Target, a reactive intermediate/imine deaminase from Asticcacaulis: MAPTSTTDIAYWPYDFDLPASEAVSTGGILHLSGHIGDDDDGNVPDTLAEQTEQMMRNVAASLKTVGATFDDVFKCRLMLTDIGRLEEVFEIYRLYFKPLCLPVCTTFGISALAYGAQVEIEVSLKNVK

Starting design, a 91-residue minibinder: GRSAEELEALMALLQRSLESARSQVEPEAARGGVDAEELDRRITRIMRYAKRHFRWIFKQQRNRDVAAMLQLIDALRRRLLRRASRWIREQ

The predicted pose of the binder on its target:
Amino acid sequence: MAPTSTTDIAYWPYDFDLPASEAVSTGGILHLSGHIGDDDDGNVPDTLAEQTEQMMRNVAASLKTVGATFDDVFKCRLMLTDIGRLEEVFEIYRLYFKPLCLPVCTTFGISALAYGAQVEIEVSLKNVK
Amino acid sequence: GRSAEELEALMALLQRSLESARSQVEPEAARGGVDAEELDRRITRIMRYAKRHFRWIFKQQRNRDVAAMLQLIDALRRRLLRRASRWIREQ
């Protein structure tokens, strides 16, 4: 019986019962599920700056598990519950990229994020294998 | 306040329950010859997600329901055990 899930899409499931994959690869591109700024104790910090710093560290950790760095990232989507505070997020976010190699980035405001998050990022990167 | 203190007390119970489950998995992992570093990373992520979920459920309660939170601790312990054991068997 030929497997249908093995053609050109690879899936990395979460180690938790969530209706999503942690990452999916297709066409030489790796798509990560969204990251928020929760820490190892499951706490989402109170301030946007702390959440943004933790969020970017969480992305860095996910990139490391797949042998990638921020140099491989070409697309980001940033979701904020208060879009008027975008510059605060960008002041931290930009530190993870080389100035001449900033990924494409879409930013938008939304009414709420899960777990009380104030910011969330989606990241897509070139497959490093 | 009192709600924050109650949450942290429940979080301490959850942490102890999840650490107990981690210890319960270790003999099975040793017998299976799995990559210990990778297992540790996976269990750490399961615990992080469980704690995040637990904090969120507590904060959504309109009225305190300690019994429900204690039941959730037991459920999250069982979830960790099932996920870790499944991963070990699939290696």

The site is mostly acidic loop. One target stretch holds Tyr14, Asp15, Phe16 and Asp17, and another runs from Asp38 to Asn43, with Glu22 and Tyr115 also within reach. The binder faces it with helices 2 and 3. All structures and outcomes here come from computation, with nothing measured. Each design swaps binder residues in the incumbent, the best design so far.

## Design 1: position 79

Glutamine goes in place of Arg79, which lies on helix 3 against target Phe16 and Asp17. The design scores above the start and becomes the incumbent. Gln79 keeps both contacts and hydrogen-bonds to the Asp17 backbone, while binder Arg83 gains Phe16. The shorter amide probably suits that backbone better.

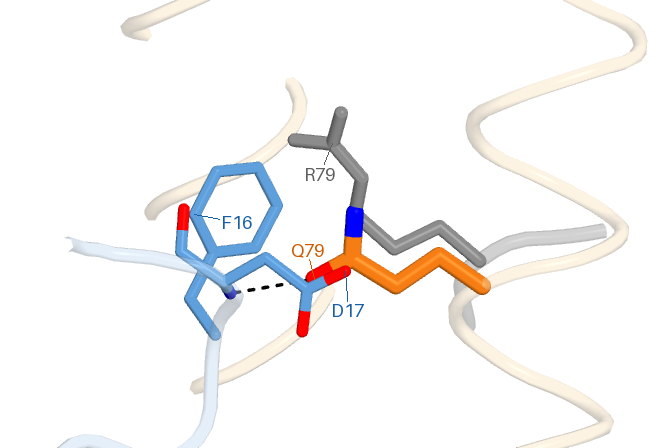
Glutamine (new, orange) in place of Arg79 (old, gray), beside target Phe16 and Asp17 (blue). Throughout, dashed lines are the polar contacts of just the one model drawn; the text goes by what most predictions agree on, which may be fewer bonds.

## Design 2: positions 42 and 50

Helix 2 takes lysine in place of Arg42, which salt-bridges target Asp15, and leucine in place of Ala50, which touches target Phe16. Predicted binding is worse. Lys42 keeps the bridge, but Leu50, along with binder His53 and Leu76, is off Phe16. Extra bulk at 50 may disturb that cluster.

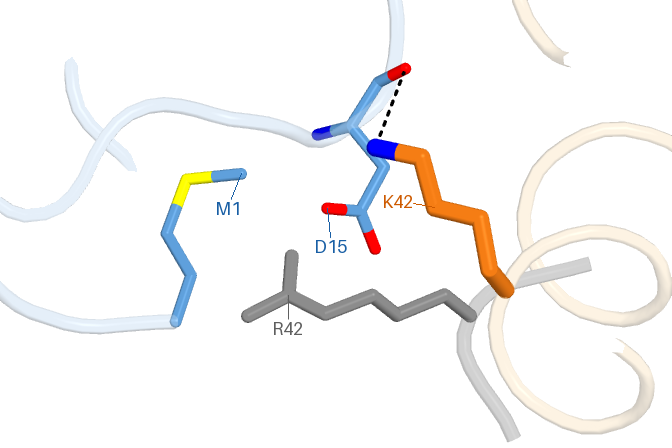
Lysine in place of Arg42, near target Met1 and Asp15.

## Design 3: positions 49 and 55

Histidine stands in place of Tyr49, which rests on target Tyr14 and Phe16, and leucine in place of Arg55, which salt-bridges target Asp41, bonds to its backbone and touches Asn43. The pair ranks far lower. His49 retains only Phe16, and Leu55 merely grazes its loop. Either loss could be responsible.

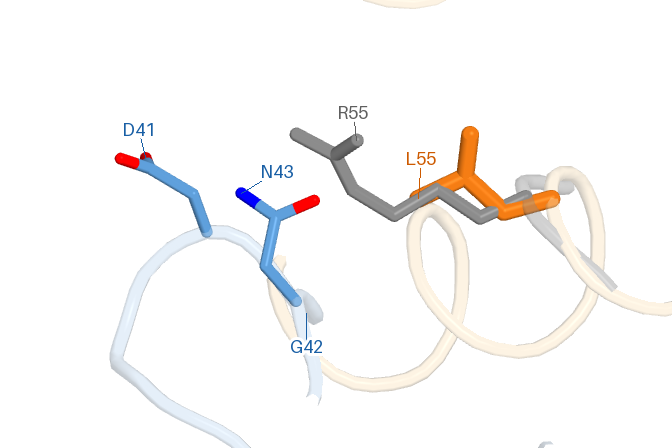
Leucine in place of Arg55, with target Asp41, Gly42 and Asn43.

## Design 4: positions 55 and 79

This design has asparagine in place of Arg55, the partner of target Asp41, and arginine in place of Gln79, which bonds to the target's Asp17 backbone. It is expected to reduce affinity greatly. Short, neutral Asn55 misses Asp41, and Arg79 touches only Phe16. Undoing the first swap likely explains part of the drop.

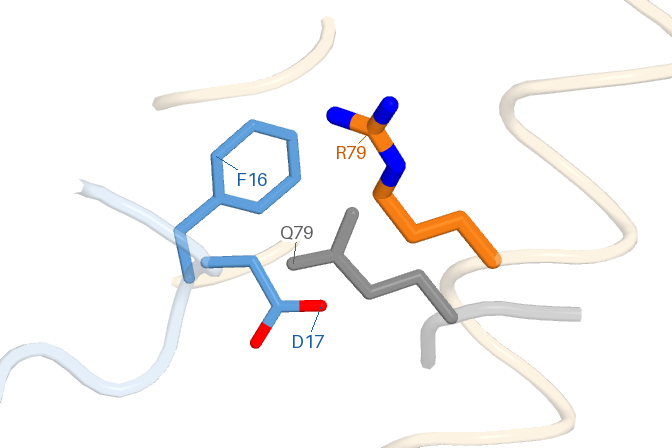
Arginine in place of Gln79, beside target Phe16 and Asp17.

## Design 5: positions 42 and 82

Valine comes in place of Arg42 and serine in place of helix 3's Arg82, residues that salt-bridge target Asp15 and Asp17, respectively. The result scores below the incumbent. Val42 still touches Asp15, but Ser82 has no lasting contact. Losing two charge pairs is a plausible cause, though packing around target Phe16 also thins.

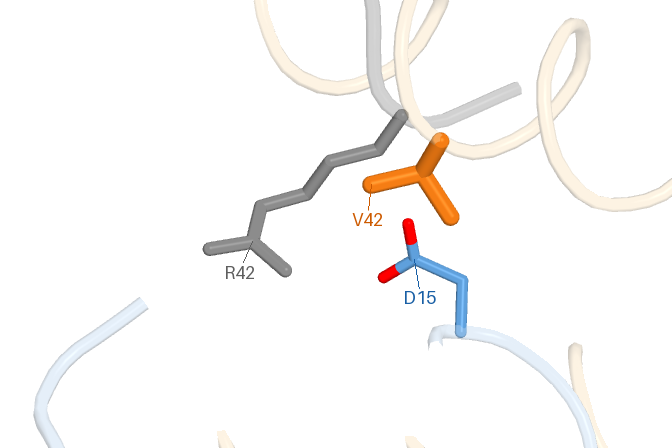
Valine in place of Arg42, next to target Asp15.

## Design 6: positions 55 and 79

The swaps are isoleucine in place of Arg55, paired with target Asp41, and arginine in place of Gln79, which sits on target Phe16 and Asp17. By the model, this design is much less likely to bind. Ile55 meets target Gly42 and Asn43 but cannot pair with a carboxylate, and Arg79 only brushes its neighbors. Both sites apparently lose polar anchors.

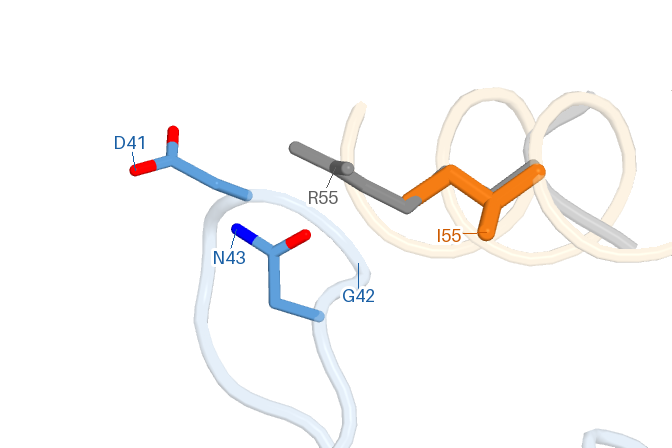
Isoleucine in place of Arg55, with target Asp41, Gly42 and Asn43.

## Design 7: positions 42 and 83

Valine in place of Arg42, the partner of target Asp15, accompanies glutamate in place of Arg83. That arginine bonds to the target's Tyr14 backbone, lies along Asp15 and Phe16, and salt-bridges Asp17. The design ranks lower. Val42 touches Asp15 without a bridge, and Glu83 sets a negative charge near Asp17. Repulsion may be why binder Gln79 and Arg82 also release Asp17.

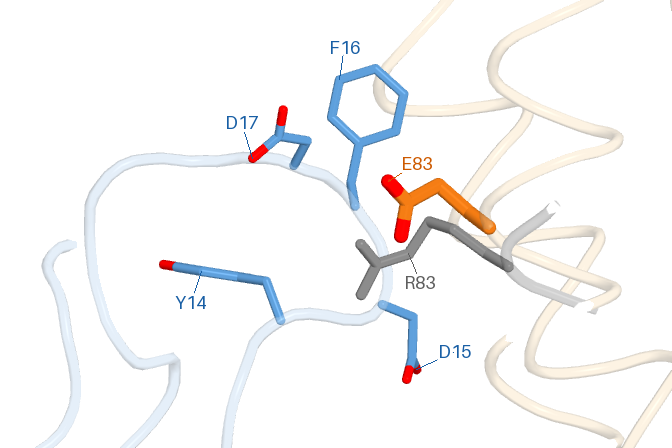
Glutamate in place of Arg83, facing target Tyr14 through Asp17.

## Design 8: positions 52 and 79

Helix 2 gets tyrosine in place of Arg52, which salt-bridges target Asp38 and touches Gly42 and Tyr115. Helix 3 gets asparagine in place of Gln79, the backbone partner of target Asp17. Predicted binding is far worse. The model cannot place the binder reliably, so contacts offer no explanation and neither swap can be singled out.

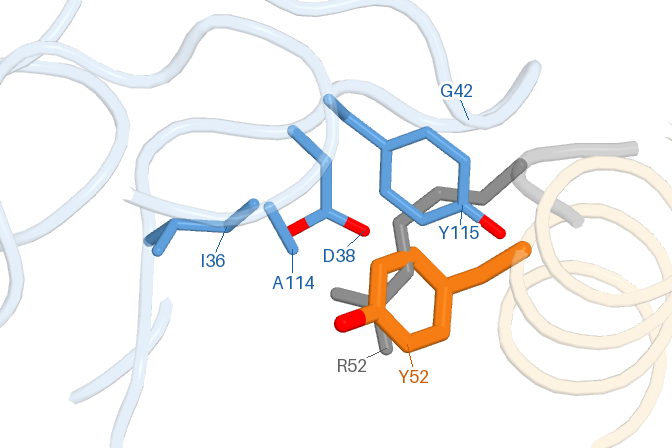
Tyrosine in place of Arg52, near target Ile36, Asp38, Gly42, Ala114 and Tyr115.

## Design 9: position 49

The lone swap is phenylalanine in place of Tyr49, whose ring meets target Tyr14 and Phe16. It scores about level with the incumbent, which stays. Phe49 keeps both contacts, suggesting that the hydroxyl is dispensable.

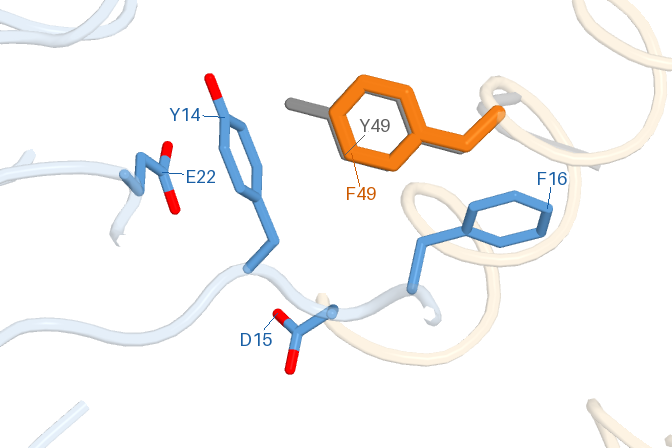
Phenylalanine in place of Tyr49, with target Tyr14, Asp15, Phe16 and Glu22.

## Design 10: positions 45 and 46

On helix 2, lysine goes in place of Arg45, which salt-bridges target Asp15 and Glu22, and threonine in place of Ile46, which leans on Asp15. The pair is expected to enhance affinity, and this becomes the incumbent. Lys45 keeps only the Glu22 bridge, while Thr46 hydrogen-bonds to the Asp15 backbone. A hydroxyl may suit this polar spot better than a hydrocarbon, though neither swap is tested alone.

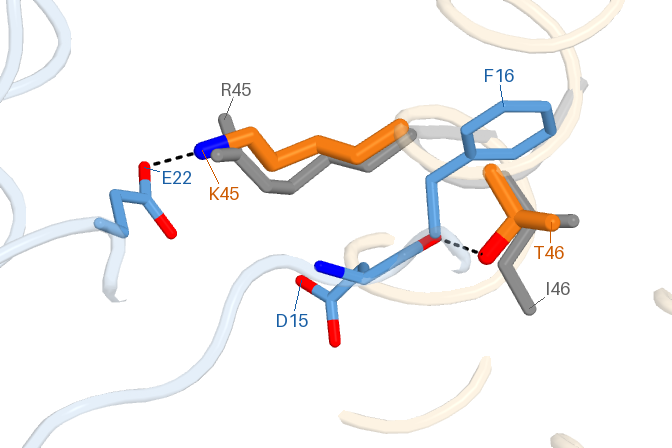
Lysine and threonine in place of Arg45 and Ile46, near target Asp15, Phe16 and Glu22.

## Design 11: positions 53 and 87

Aspartate sits in place of His53, a helix 2 contact of target Phe16, and tyrosine in place of Trp87, a helix 3 contact of target Met1. This scores far below the incumbent. Asp53 bonds to target Tyr115 and Tyr87 meets Phe16, while binder Tyr49 leaves Phe16 and binder Arg42 and Thr46 lose their earlier bonds to Asp15. The target loop seems to sit differently, perhaps unsettled by the added acid.

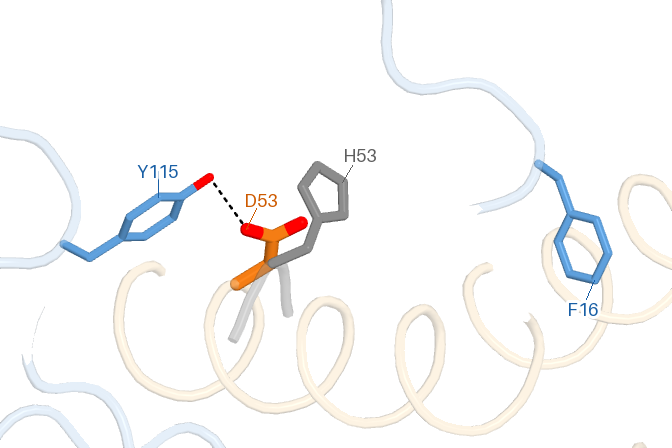
Aspartate in place of His53, with target Phe16 and Tyr115.

## Design 12: position 50

Isoleucine goes in place of Ala50, which only skims target Phe16. The design is predicted to bind worse. Ile50 does contact the ring, but binder Leu76 loses it, and binder Arg42 stops packing against target Asp15. As with leucine, a larger side chain appears to crowd the cluster.

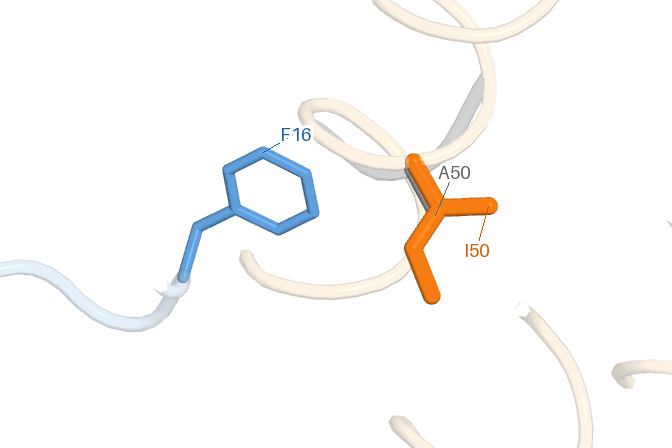
Isoleucine in place of Ala50, beside target Phe16.

## Design 13: positions 45 and 48

Leucine in place of Lys45, the partner of target Glu22, joins isoleucine in place of Arg48. This helix 2 arginine salt-bridges target Asp38 and Asp40 and hydrogen-bonds to Asn58 and the Asp38 and Asp39 backbone. The design ranks far lower. Leu45 finds no stable partner, and Ile48 only touches Asp40. Hydrocarbons presumably cannot replace that polar network.

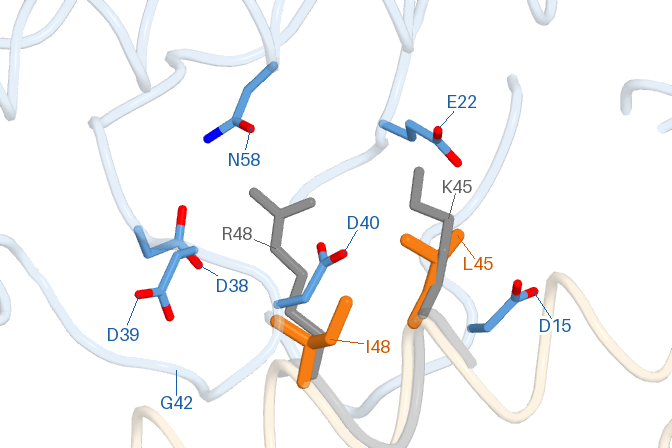
Leucine and isoleucine in place of Lys45 and Arg48, with target residues including Glu22, Asp38, Asp40 and Asn58.

## Design 14: positions 23 and 26

Helix 1 takes arginine in place of Ser23 and glutamine in place of Glu26, neither in regular contact with the target. Predicted affinity is essentially unchanged, and the incumbent stays. Binder Lys45 gains a bridge to target Asp15, but the new residues remain clear of the interface, which probably explains the tie.

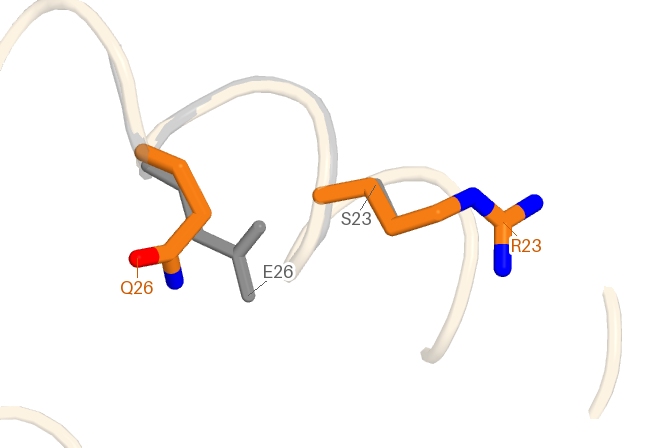
Arginine and glutamine in place of Ser23 and Glu26, with no target residue close enough to draw.

## Design 15: position 28

Alanine stands in place of Glu28, a helix 1 residue with no persistent target contact. The design ranks about the same and is not kept. Ala28 also lacks a partner, so this charge seems unimportant to the interface.

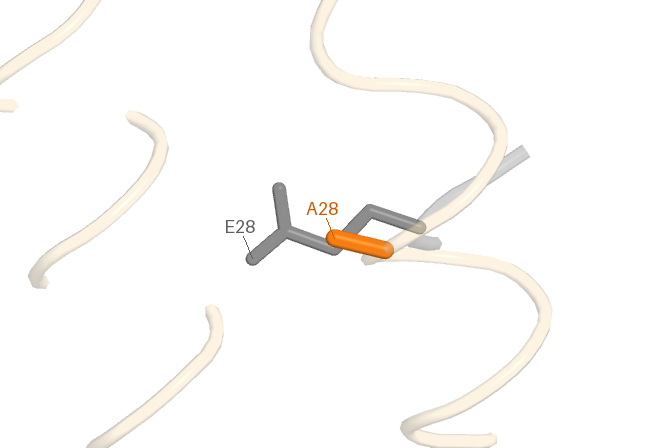
Alanine in place of Glu28, with no target residue in drawing range.

## Design 16: positions 55 and 79

Lysine goes in place of Arg55, which salt-bridges target Asp41, and tyrosine in place of Gln79, which contacts target Phe16 and Asp17. The model finds binding much less likely. Lys55 hydrogen-bonds to target Asn43 and the Asp41 and Gly42 backbone but forms no salt bridge. Tyr79 preserves glutamine's contacts, yet binder Arg82 loses Asp17 and Arg83 loses Phe16. The missing Asp41 bridge, crowding by the ring, or both may be responsible.

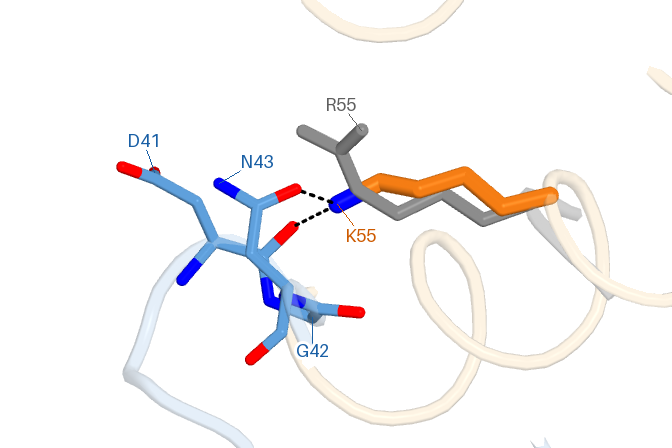
Lysine in place of Arg55, with target Asp41, Gly42 and Asn43.

## What the target wants

Design 10 is the overall best, carrying Lys45, Thr46 and Gln79, and it ranks far above the start.

Final sequence: GRSAEELEALMALLQRSLESARSQVEPEAARGGVDAEELDRRITKTMRYAKRHFRWIFKQQRNRDVAAMLQLIDALRRQLLRRASRWIREQ

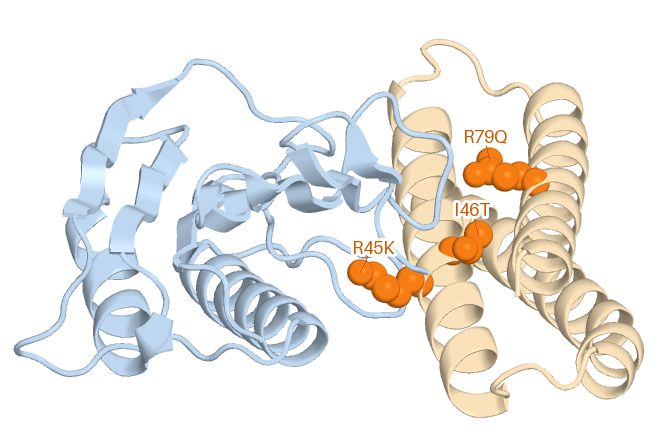
The final complex, with the target pale blue, the binder pale orange and the changed side chains as orange spheres.

The predictions favor long, positive side chains facing the target's acids: binder Arg48 and Arg52 at Asp38, Lys51 and Arg55 at Asp41, Arg42 at Asp15, Lys45 at Glu22, and Arg82 and Arg83 at Asp17. Every replacement of Arg55, even lysine, ranks far lower, though always alongside another swap. Where the target offers backbone, at Asp15 and Asp17, neutral hydrogen-bonding Thr46 and Gln79 are favored.

Around target Phe16, the model prefers tyrosine or phenylalanine at binder position 49 and a small Ala50, with His53 and Leu76 completing the cluster. Binder Trp56 covers target Tyr115, and the helix 1 swaps tried make little difference. The predictions argue against bulk at 50, acids at 53 or 83, and trading the salt-bridging residues for neutral ones, although only the first is seen in a single swap.